The target is an AbrB/MazE/SpoVT family DNA-binding domain-containing protein from Priestia: MKSTGIECVIREGGRVVIPSKLRSILAIRNKDILEIKKEHETIFLTKHDFVSVSIQEGYWYNPVDSKGRIVIPEDIRIQLNINNRDVLLVYMEDEFLVLKKQVE

The starting binder is an antibody Fv: VH: EVQLVQSGAEVKKPGESLKISCKGSGYTSDLYFVGWVRQMPGKGLEWMGIILFATELKRYSPSFQGQVTISADKSITTAYLQWSSLKASDTAMYYCARIHLNPYKYKQYWGQGTLVTVSS VL: DIVMTQTPLSSPVTLGQPASISCRSSQSLLTKYGRNDLSWLQQRPGQPPRLLIYKASKRASGVPDRFSGSGAGTDFTLKISRVEAEDVGVYYCMQLAQLPPTFGGGTKVEIK

Predicted complex (target, then binder):
């Protein structure tokens, strides 16, 4: 898991902007569906493809909007005590975008 | 309660066009597919194709590719199945199905069916 | 496309006795999540299909526990432990592991 040196800020409704450079690297486009998972204190996001309609408990699925934003699911925000204006540190691992709440 | 309401039965002649509809209940923020299923008289179920409502991405079964058009109008939560030129072999019951992409409550909803009769 | 093969085509059953329906797929239905994405549907006479079982073995909401699903990979079974009059109809397996979805040919359950 490699640091990008990038931070993103959680906004109203749990929205975060995925930086355009990272979207380009991961081939994330408007209306793509991201698969979202929480493991311990870490949030993992990856592109969900349409090879199947398969979904699984423990994962969430949300679309990327035209401004490159994704909603972090409310269940995850509650579990990790993530609030409006909190800062998330951005990492990358293979095809995953990895978010961790900044420790103060 | 979620309901899928399909348009009424159709009696058509070969060569005519037809567009049938499947309207879902109210607003929903969940991701879902709508699919169309054919049931020929006395036969089993066949998937024709499926559309992801949020993105309008489509997948047709091979035997239906180029034979029908699946579309959606998100503003009225309605999916459509359309033929440009009907054949007698298109006589069948057509169902729509909605498959919600919610892993914590897996739900499928089925329309009541639209009977299409194509006779010369 | 994944071909789904059901047996038997017809299953006449005495009330209160078990019924067993087999479904085989031409390819494994195991997904990247480690689960088999195989569903069982019931179609009662004159009605649209209804979901009974998903992910090979999970009962849908409101489905009686006399219905059970089992299997993995390419071989799956639906069992009805004690057939009731309301269970008459045609049962289909359906895969959601690969687009487009595909159905089995159906199995008619009827009271003899």
């Amino acid at each position: 898991m490699k640091s990008t040196g990038i931070e993103c800020v959680i906004r109203e409704g749990g929205r975060v902007v995925i930086p355009s450079k990272l979207r380009s690297i991961l081939a994330i486009r408007n209306k793509d569906i991201l698969e979202i998972k929480k493991e311990h204190e870490t949030i993992f996001l990856t592109k969900h493809d349409f090879v199947s309609v398969s979904i699984q408990e423990g994962y969430w699925y949300n679309p990327v909007d035209s401004k490159g934003r994704i909603v972090i699911p409310e269940d995850i925000r509650i579990q990790l005590n993530i609030n409006n204006r909190d800062v998330l540190l951005v990492y990358m691992e293979d095809e995953f975008l990895v978010l961790k709440k900044q420790v103060e | 309660e979620v309901q899928l309401v399909q348009s009424g039965a159709e009696v058509k002649k070969p060569g005519e066009s037809l567009k049938i509809s499947c309207k879902g209940s109210g607003y929903t923020s969940d991701l879902y597919f709508v699919g169309w299923v054919r049931q020929m008289p006395g036969k089993g179920l066949e998937w024709m194709g499926i559309i992801l409502f949020a993105t309008e991405l489509k997948r047709y079964s091979p035997s239906f590719q180029g034979q029908v058009t699946i579309s959606a109008d998100k503003s009225i939560t309605t999916a459509y199945l359309q033929w440009s030129s009907l054949k007698a072999s298109d006589t069948a019951m057509y169902y729509c199905a909605r498959i919600h992409l919610n892993p914590y409550k897996y739900k499928q909803y089925w329309g009541q069916g639209t009977l299409v009769t194509v006779s010369s | 496309d994944i071909v789904m093969t059901q047996t038997p085509l017809s299953s006449p059953v005495t009330l209160g006795q078990p019924a067993s329906i087999s479904c085989r797929s031409s390819q494994s239905l195991l997904t990247k999540y480690g689960r088999n994405d195989l569903s069982w549907l019931q179609q009662r006479p004159g009605q649209p299909p209804r979901l009974l079982i998903y992910k090979a073995s999970k009962r849908a909401s409101g489905v009686p526990d006399r219905f059970s699903g089992s299997g993995a990979g390419t071989d799956f079974t639906l069992k009805i432990s004690r057939v009731e009059a309301e269970d008459v109809g045609v049962y289909y397996c359906m895969q959601l592991a690969q687009l487009p979805p595909t159905f089995g040919g159906g199995t008619k359950v009827e009271i003899k």

Numbering runs sequentially along each chain, and VH or VL marks the binder's residues. The site centres on a target loop from His48 to Tyr59, where hydrophobic Phe50, Val51, Val53 and Ile55 mix with polar Ser54, Gln56 and Glu57. Nearby target strands contribute Ile33, Glu35 and Tyr61.

Each step compares a variant with the reference, the best design so far. All structures, and all gains, losses and ties, are computed rather than measured.

## Step 1: VH L52F and VL Y33R

What would you expect VH L52F with VL Y33R to do to binding? Probably weaken it greatly, the prediction says. VH Leu52 in CDR-H2 rests on target Phe50. VL Tyr33 in CDR-L1 hydrogen-bonds to target Glu35 and Tyr61 while lying against Ser54, Ile55, Gln56 and Tyr59. The variant has no reliable modelled placement, and neither swap can be blamed alone.

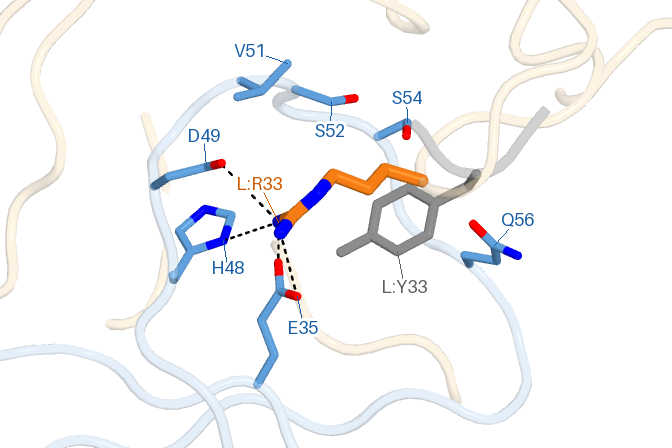
VL Y33R near target Glu35, Ser54 and Gln56, with the old side chain gray, the new one orange and target residues blue. In every panel, a dashed line is a polar contact in that particular model; some don't hold up in repeat predictions, and the text doesn't count them.

## Step 2: VL Y33F and VL L99W

Does pairing VL Y33F with VL L99W sacrifice binding strength? Yes, the predicted loss is large. VL Leu99 in CDR-L3 covers target Val51, Ser52 and Val53, bonding backbone to backbone with Val51. Tryptophan may crowd that stretch, while phenylalanine lacks the hydrogen-bonding hydroxyl of VL Tyr33. The new pose is uncertain, and either swap could be responsible.

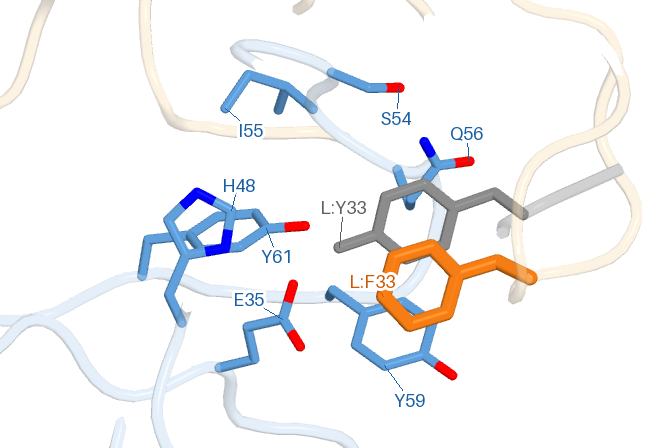
VL Y33F beside target Glu35, Tyr59 and Tyr61.

## Step 3: VL Y33S

What happens to binding with VL Y33S alone? It is predicted to get far weaker. No dependable pose emerges, but serine is presumably too short to reach target Glu35 and Tyr61 or replace the ring's packing.

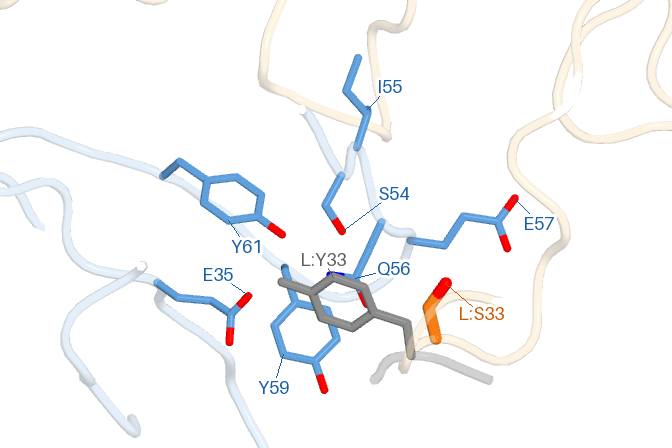
VL Y33S with target Glu35, Ile55 and Tyr61.

## Step 4: VH P103M

With VH P103M, is binding tightened or loosened? Seemingly neither in the model, so the reference stays. This CDR-H3 proline lies against target Ile55, Gln56 and Glu57, whereas methionine meets Trp60. VH Tyr104 trades target Glu57, Gly58 and Trp60 for a hydrogen bond to Asp75, and the VL Ala97 backbone gains one to target Ser52. The changes may cancel out.

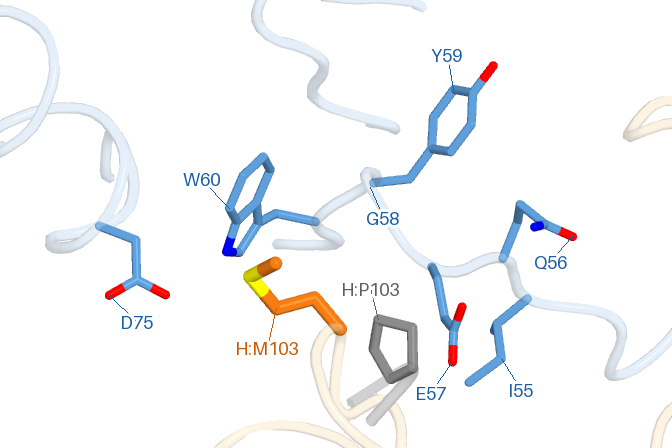
VH P103M near target Ile55, Glu57, Trp60 and Asp75.

## Step 5: VL Q98Y

Does VL Q98Y weaken binding? Yes, it is predicted to. VL Gln98 in CDR-L3 only grazes target Val51 and Ser52, and the tyrosine variant cannot be placed with confidence. Such light contacts do not explain the loss.

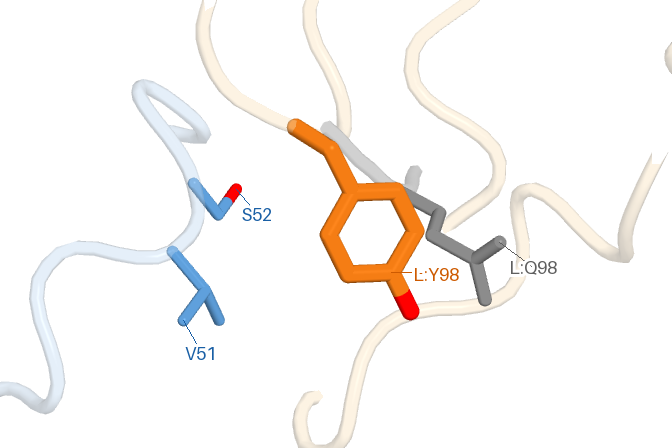
VL Q98Y beside target Val51 and Ser52.

## Step 6: VL T31K

Should the VL T31K variant bind worse than the reference? Yes, worse by the computed estimate. VL Thr31 in CDR-L1 sits against target Ser54. A long, charged lysine may fit poorly where compact threonine does, although there is no trustworthy pose to confirm this.

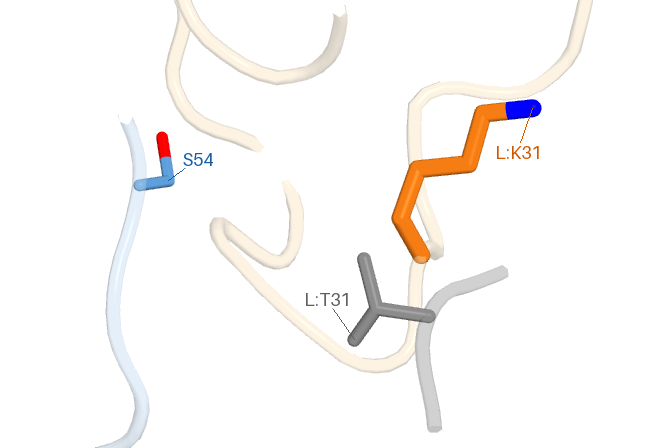
VL T31K next to target Ser54.

## Step 7: VH H100Y

What, if anything, would you expect VH H100Y to do to binding? It is predicted to strengthen it, and the swap joins the reference. Both histidine and tyrosine at this CDR-H3 position merely brush target Ile55, so the contacts leave the gain unexplained.

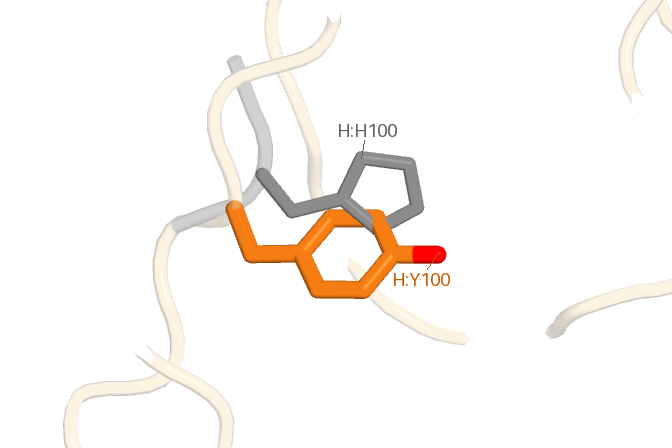
VH H100Y, with no target residue close enough to be drawn.

## Step 8: VL Y33L

Does VL Y33L sacrifice binding strength? Yes, a great deal of predicted strength is lost. The variant's placement is unresolved. Leucine is hydrophobic but has neither a flat ring nor a hydroxyl for target Glu35 and Tyr61, suggesting that greasy bulk is not enough here.

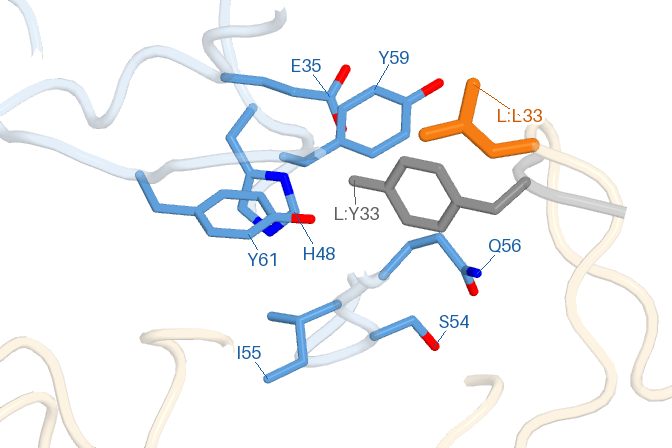
VL Y33L laid onto the earlier design's pose, near target Glu35, Tyr59 and Tyr61.

## Step 9: VL D37E

What happens to binding if we go with VL D37E? Modelled binding gets much weaker. VL Asp37 in CDR-L1 hydrogen-bonds to target Ser54. Glutamate keeps the charge but adds a methylene, and no convincing pose results. The bond probably depends on exact reach.

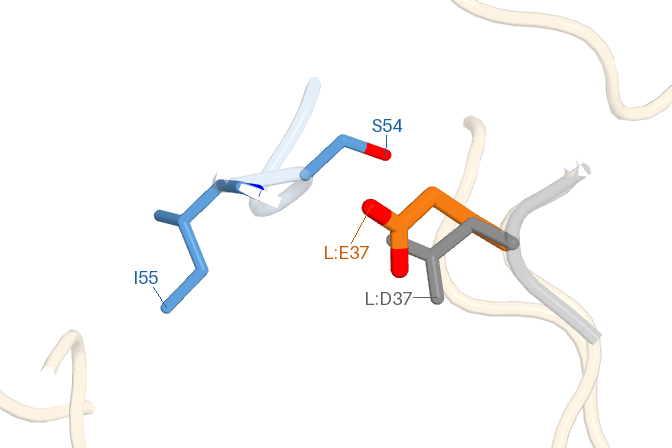
VL D37E laid onto the earlier design's pose, beside target Ser54 and Ile55.

## Step 10: VL L96E

With VL L96E, is binding tightened or loosened? Greatly loosened, by the look of the prediction. VL Leu96 in CDR-L3 presses on target Val53, and its backbone hydrogen-bonds to Ser54. The variant has no secure pose, but burying a carboxylate against valine would likely be costly.

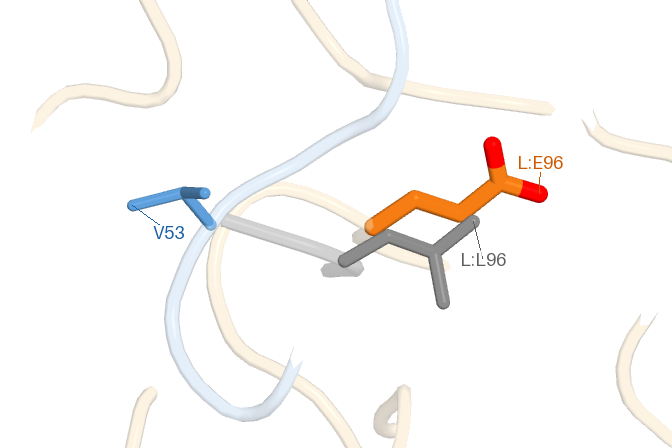
VL L96E next to target Val53.

## Step 11: VL K55R

Does VL K55R weaken binding? Yes, in the model it does. Lysine and arginine at this CDR-L2 position both hydrogen-bond to the backbone of target Ile55, and arginine adds a salt bridge to Glu57. The contacts do not account for the loss, a reminder that an extra salt bridge guarantees nothing.

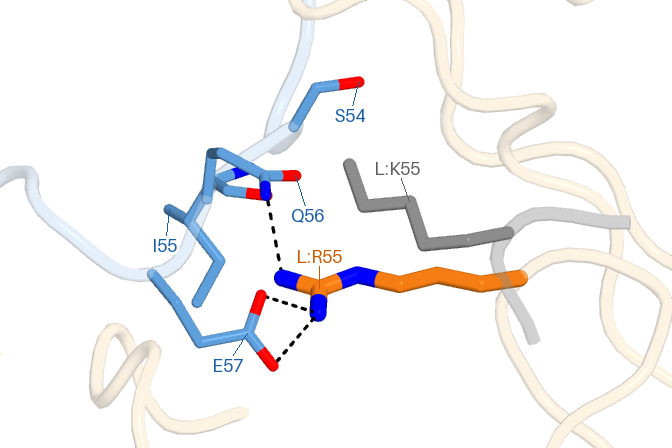
VL K55R with target Ser54, Ile55, Gln56 and Glu57.

## Step 12: VH L31H

Should the VH L31H variant bind worse than the reference? No, it is expected to bind about the same, and leucine stays. In CDR-H1, VH Leu31 touches target Ile33, Tyr61, Asn62 and Pro63, while histidine keeps only Pro63. New contacts may compensate: VH Leu101 meets target Tyr61, and VH Pro103 settles against target Gly58 with a backbone hydrogen bond.

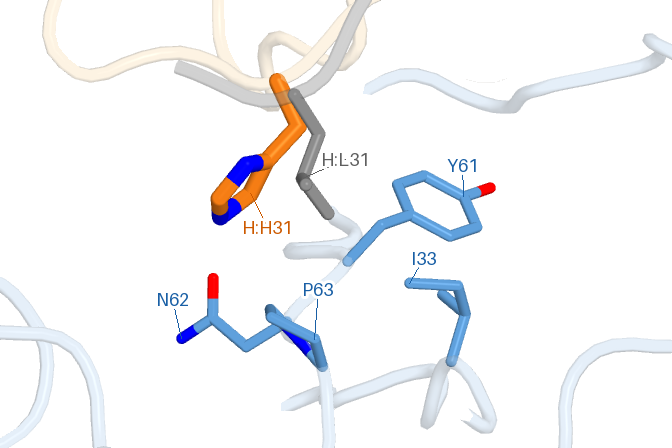
VH L31H near target Ile33, Tyr61, Asn62 and Pro63.

## Step 13: VL Y33T

What would you expect VL Y33T to do to binding? Weaken it sharply, according to the calculation. Like serine and leucine, threonine yields no reliable pose. Together these variants suggest that the position needs both a ring against the target loop and a hydroxyl that reaches Glu35 and Tyr61.

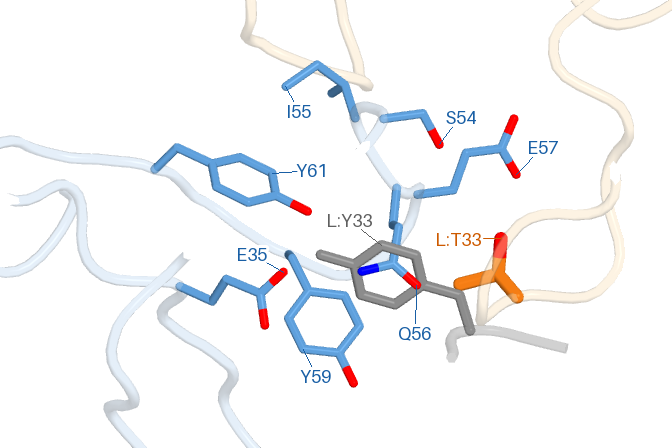
VL Y33T with target Glu35, Gln56 and Tyr61.

## Step 14: VL P101V

Does VL P101V sacrifice binding strength? No, predicted strength improves greatly, and this variant becomes the reference. VL Pro101 in CDR-L3 has no steady target contact, and valine only skims target Val53.

More changes elsewhere. VH Ile50 now meets target Val53, VH Ile99 meets target Ile55, and VH Leu101 moves from target Ile55 to Tyr61. Meanwhile VH Tyr104 leaves target Trp60, and VL Thr31 leaves target Ser54. Replacing the rigid proline may let the binder settle better around the hydrophobic loop residues.

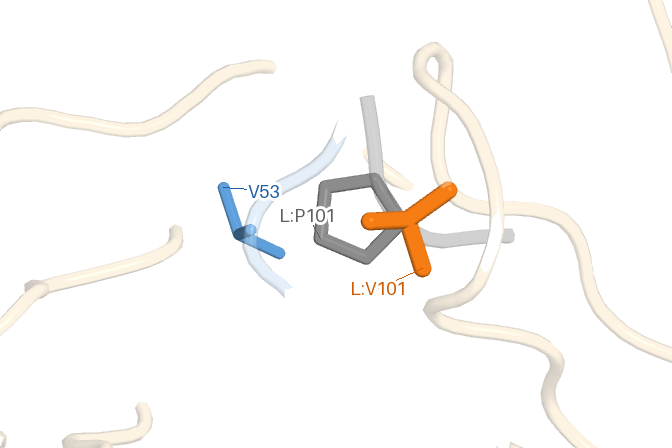
VL P101V beside target Val53.

## Step 15: VL L96E

What happens to binding if we go with VL L96E now that VL Val101 is present? It is predicted to get weaker. Glutamate lies against target Val53 as leucine does, but VH Ile99 loses target Ile55, and VL Lys55 loses a hydrogen bond to target Ser54. The drop is smaller than in step 10, yet both suggest that charge suits this spot poorly.

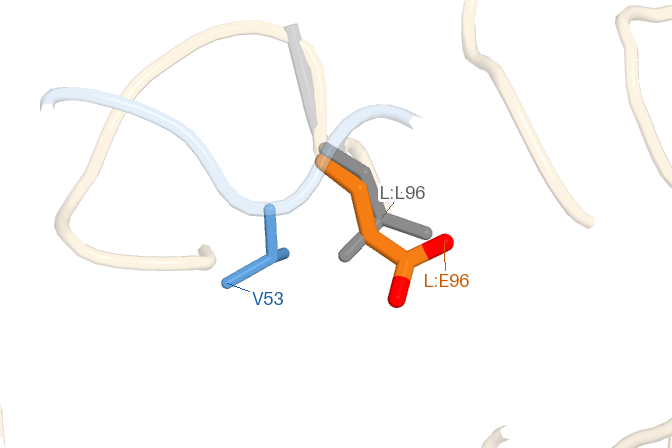
VL L96E alongside target Val53.

## Step 16: VH L52F and VL R35T

With VH L52F and VL R35T, is binding tightened or loosened? Tightened, the model suggests, and both swaps are carried forward. VH Leu52 by now rests on target Ile33, as does phenylalanine. In CDR-L1, VL Arg35 hardly reaches target Gln56, whereas threonine hydrogen-bonds to it. VH Phe33, Ile50 and Thr55 also gain packing with target Ile33, Phe50 and Pro63, respectively. The new bond and the broader packing may both help, but neither swap is tested alone.

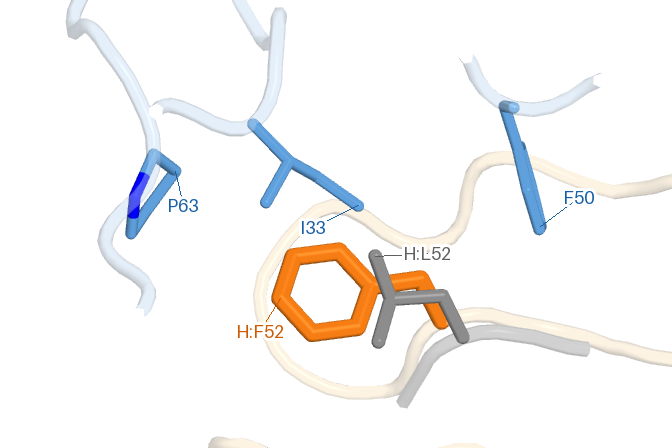
VH L52F near target Ile33, Phe50 and Pro63.

## Step 17: VH F33I and VL L96H

Does combining VH F33I with VL L96H weaken binding? Yes, the computed loss is large. VH Phe33 in CDR-H1 spans target Ile33, Phe50 and Val53, while isoleucine just grazes Val53. VL His96 hydrogen-bonds to the backbone of target Val53, replacing leucine's packing there and its backbone bond to Ser54. VH Ile50 and Phe52 lose their packing too, although VH Leu101 regains target Ile55. The hydrophobic cluster seems to come apart, with each swap's share unknown.

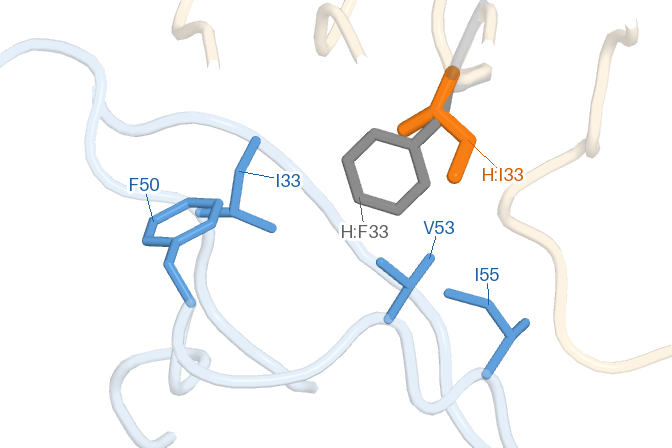
VH F33I with target Ile33, Phe50, Val53 and Ile55.

## The best design

The step 16 variant ranks highest and is predicted to bind far better than the start. It carries VH L52F, VH H100Y, VL R35T and VL P101V: VH: EVQLVQSGAEVKKPGESLKISCKGSGYTSDLYFVGWVRQMPGKGLEWMGIIFFATELKRYSPSFQGQVTISADKSITTAYLQWSSLKASDTAMYYCARIYLNPYKYKQYWGQGTLVTVSS VL: DIVMTQTPLSSPVTLGQPASISCRSSQSLLTKYGTNDLSWLQQRPGQPPRLLIYKASKRASGVPDRFSGSGAGTDFTLKISRVEAEDVGVYYCMQLAQLPVTFGGGTKVEIK

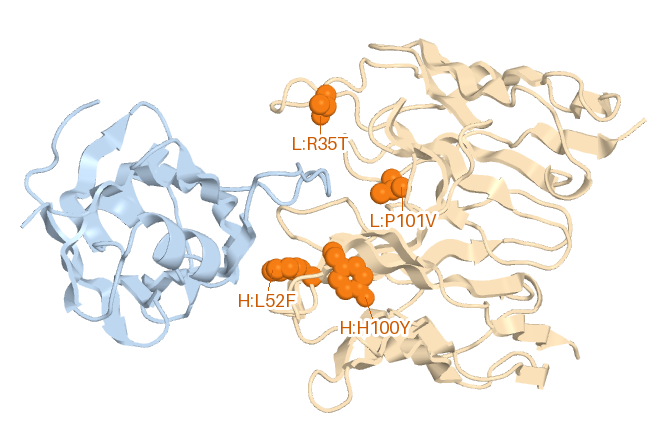
The whole final complex, with the target pale blue, the binder pale orange and side chains that differ from the start as orange spheres.

## What this target wants

The predictions favor hydrophobic cover for target Ile33, Phe50, Val51 and Val53, supplied by aromatic VH Phe33 and Phe52, aliphatic VH Ile50 and Leu57, and VL Leu96 and Leu99. They also favor polar groups with the right reach: VL Tyr33 for target Glu35 and Tyr61, VL Asp37 for target Ser54, and VL Lys55 for the backbone of target Ile55. VL Thr35 bonds to target Gln56, though its benefit is seen only alongside VH Phe52. Valine at VL 101 and tyrosine at VH 100 are preferred despite scant direct contact, while VH 31 and VH 103 each tolerate the one alternative tried.

The predictions argue against small or aliphatic replacements for VL Tyr33, negative charge at VL 96, and the larger side chains tried at VL 31, 37, 55 and 98. Shrinking VH Phe33 or enlarging VL Leu99 also looks risky, although that evidence comes only from paired swaps.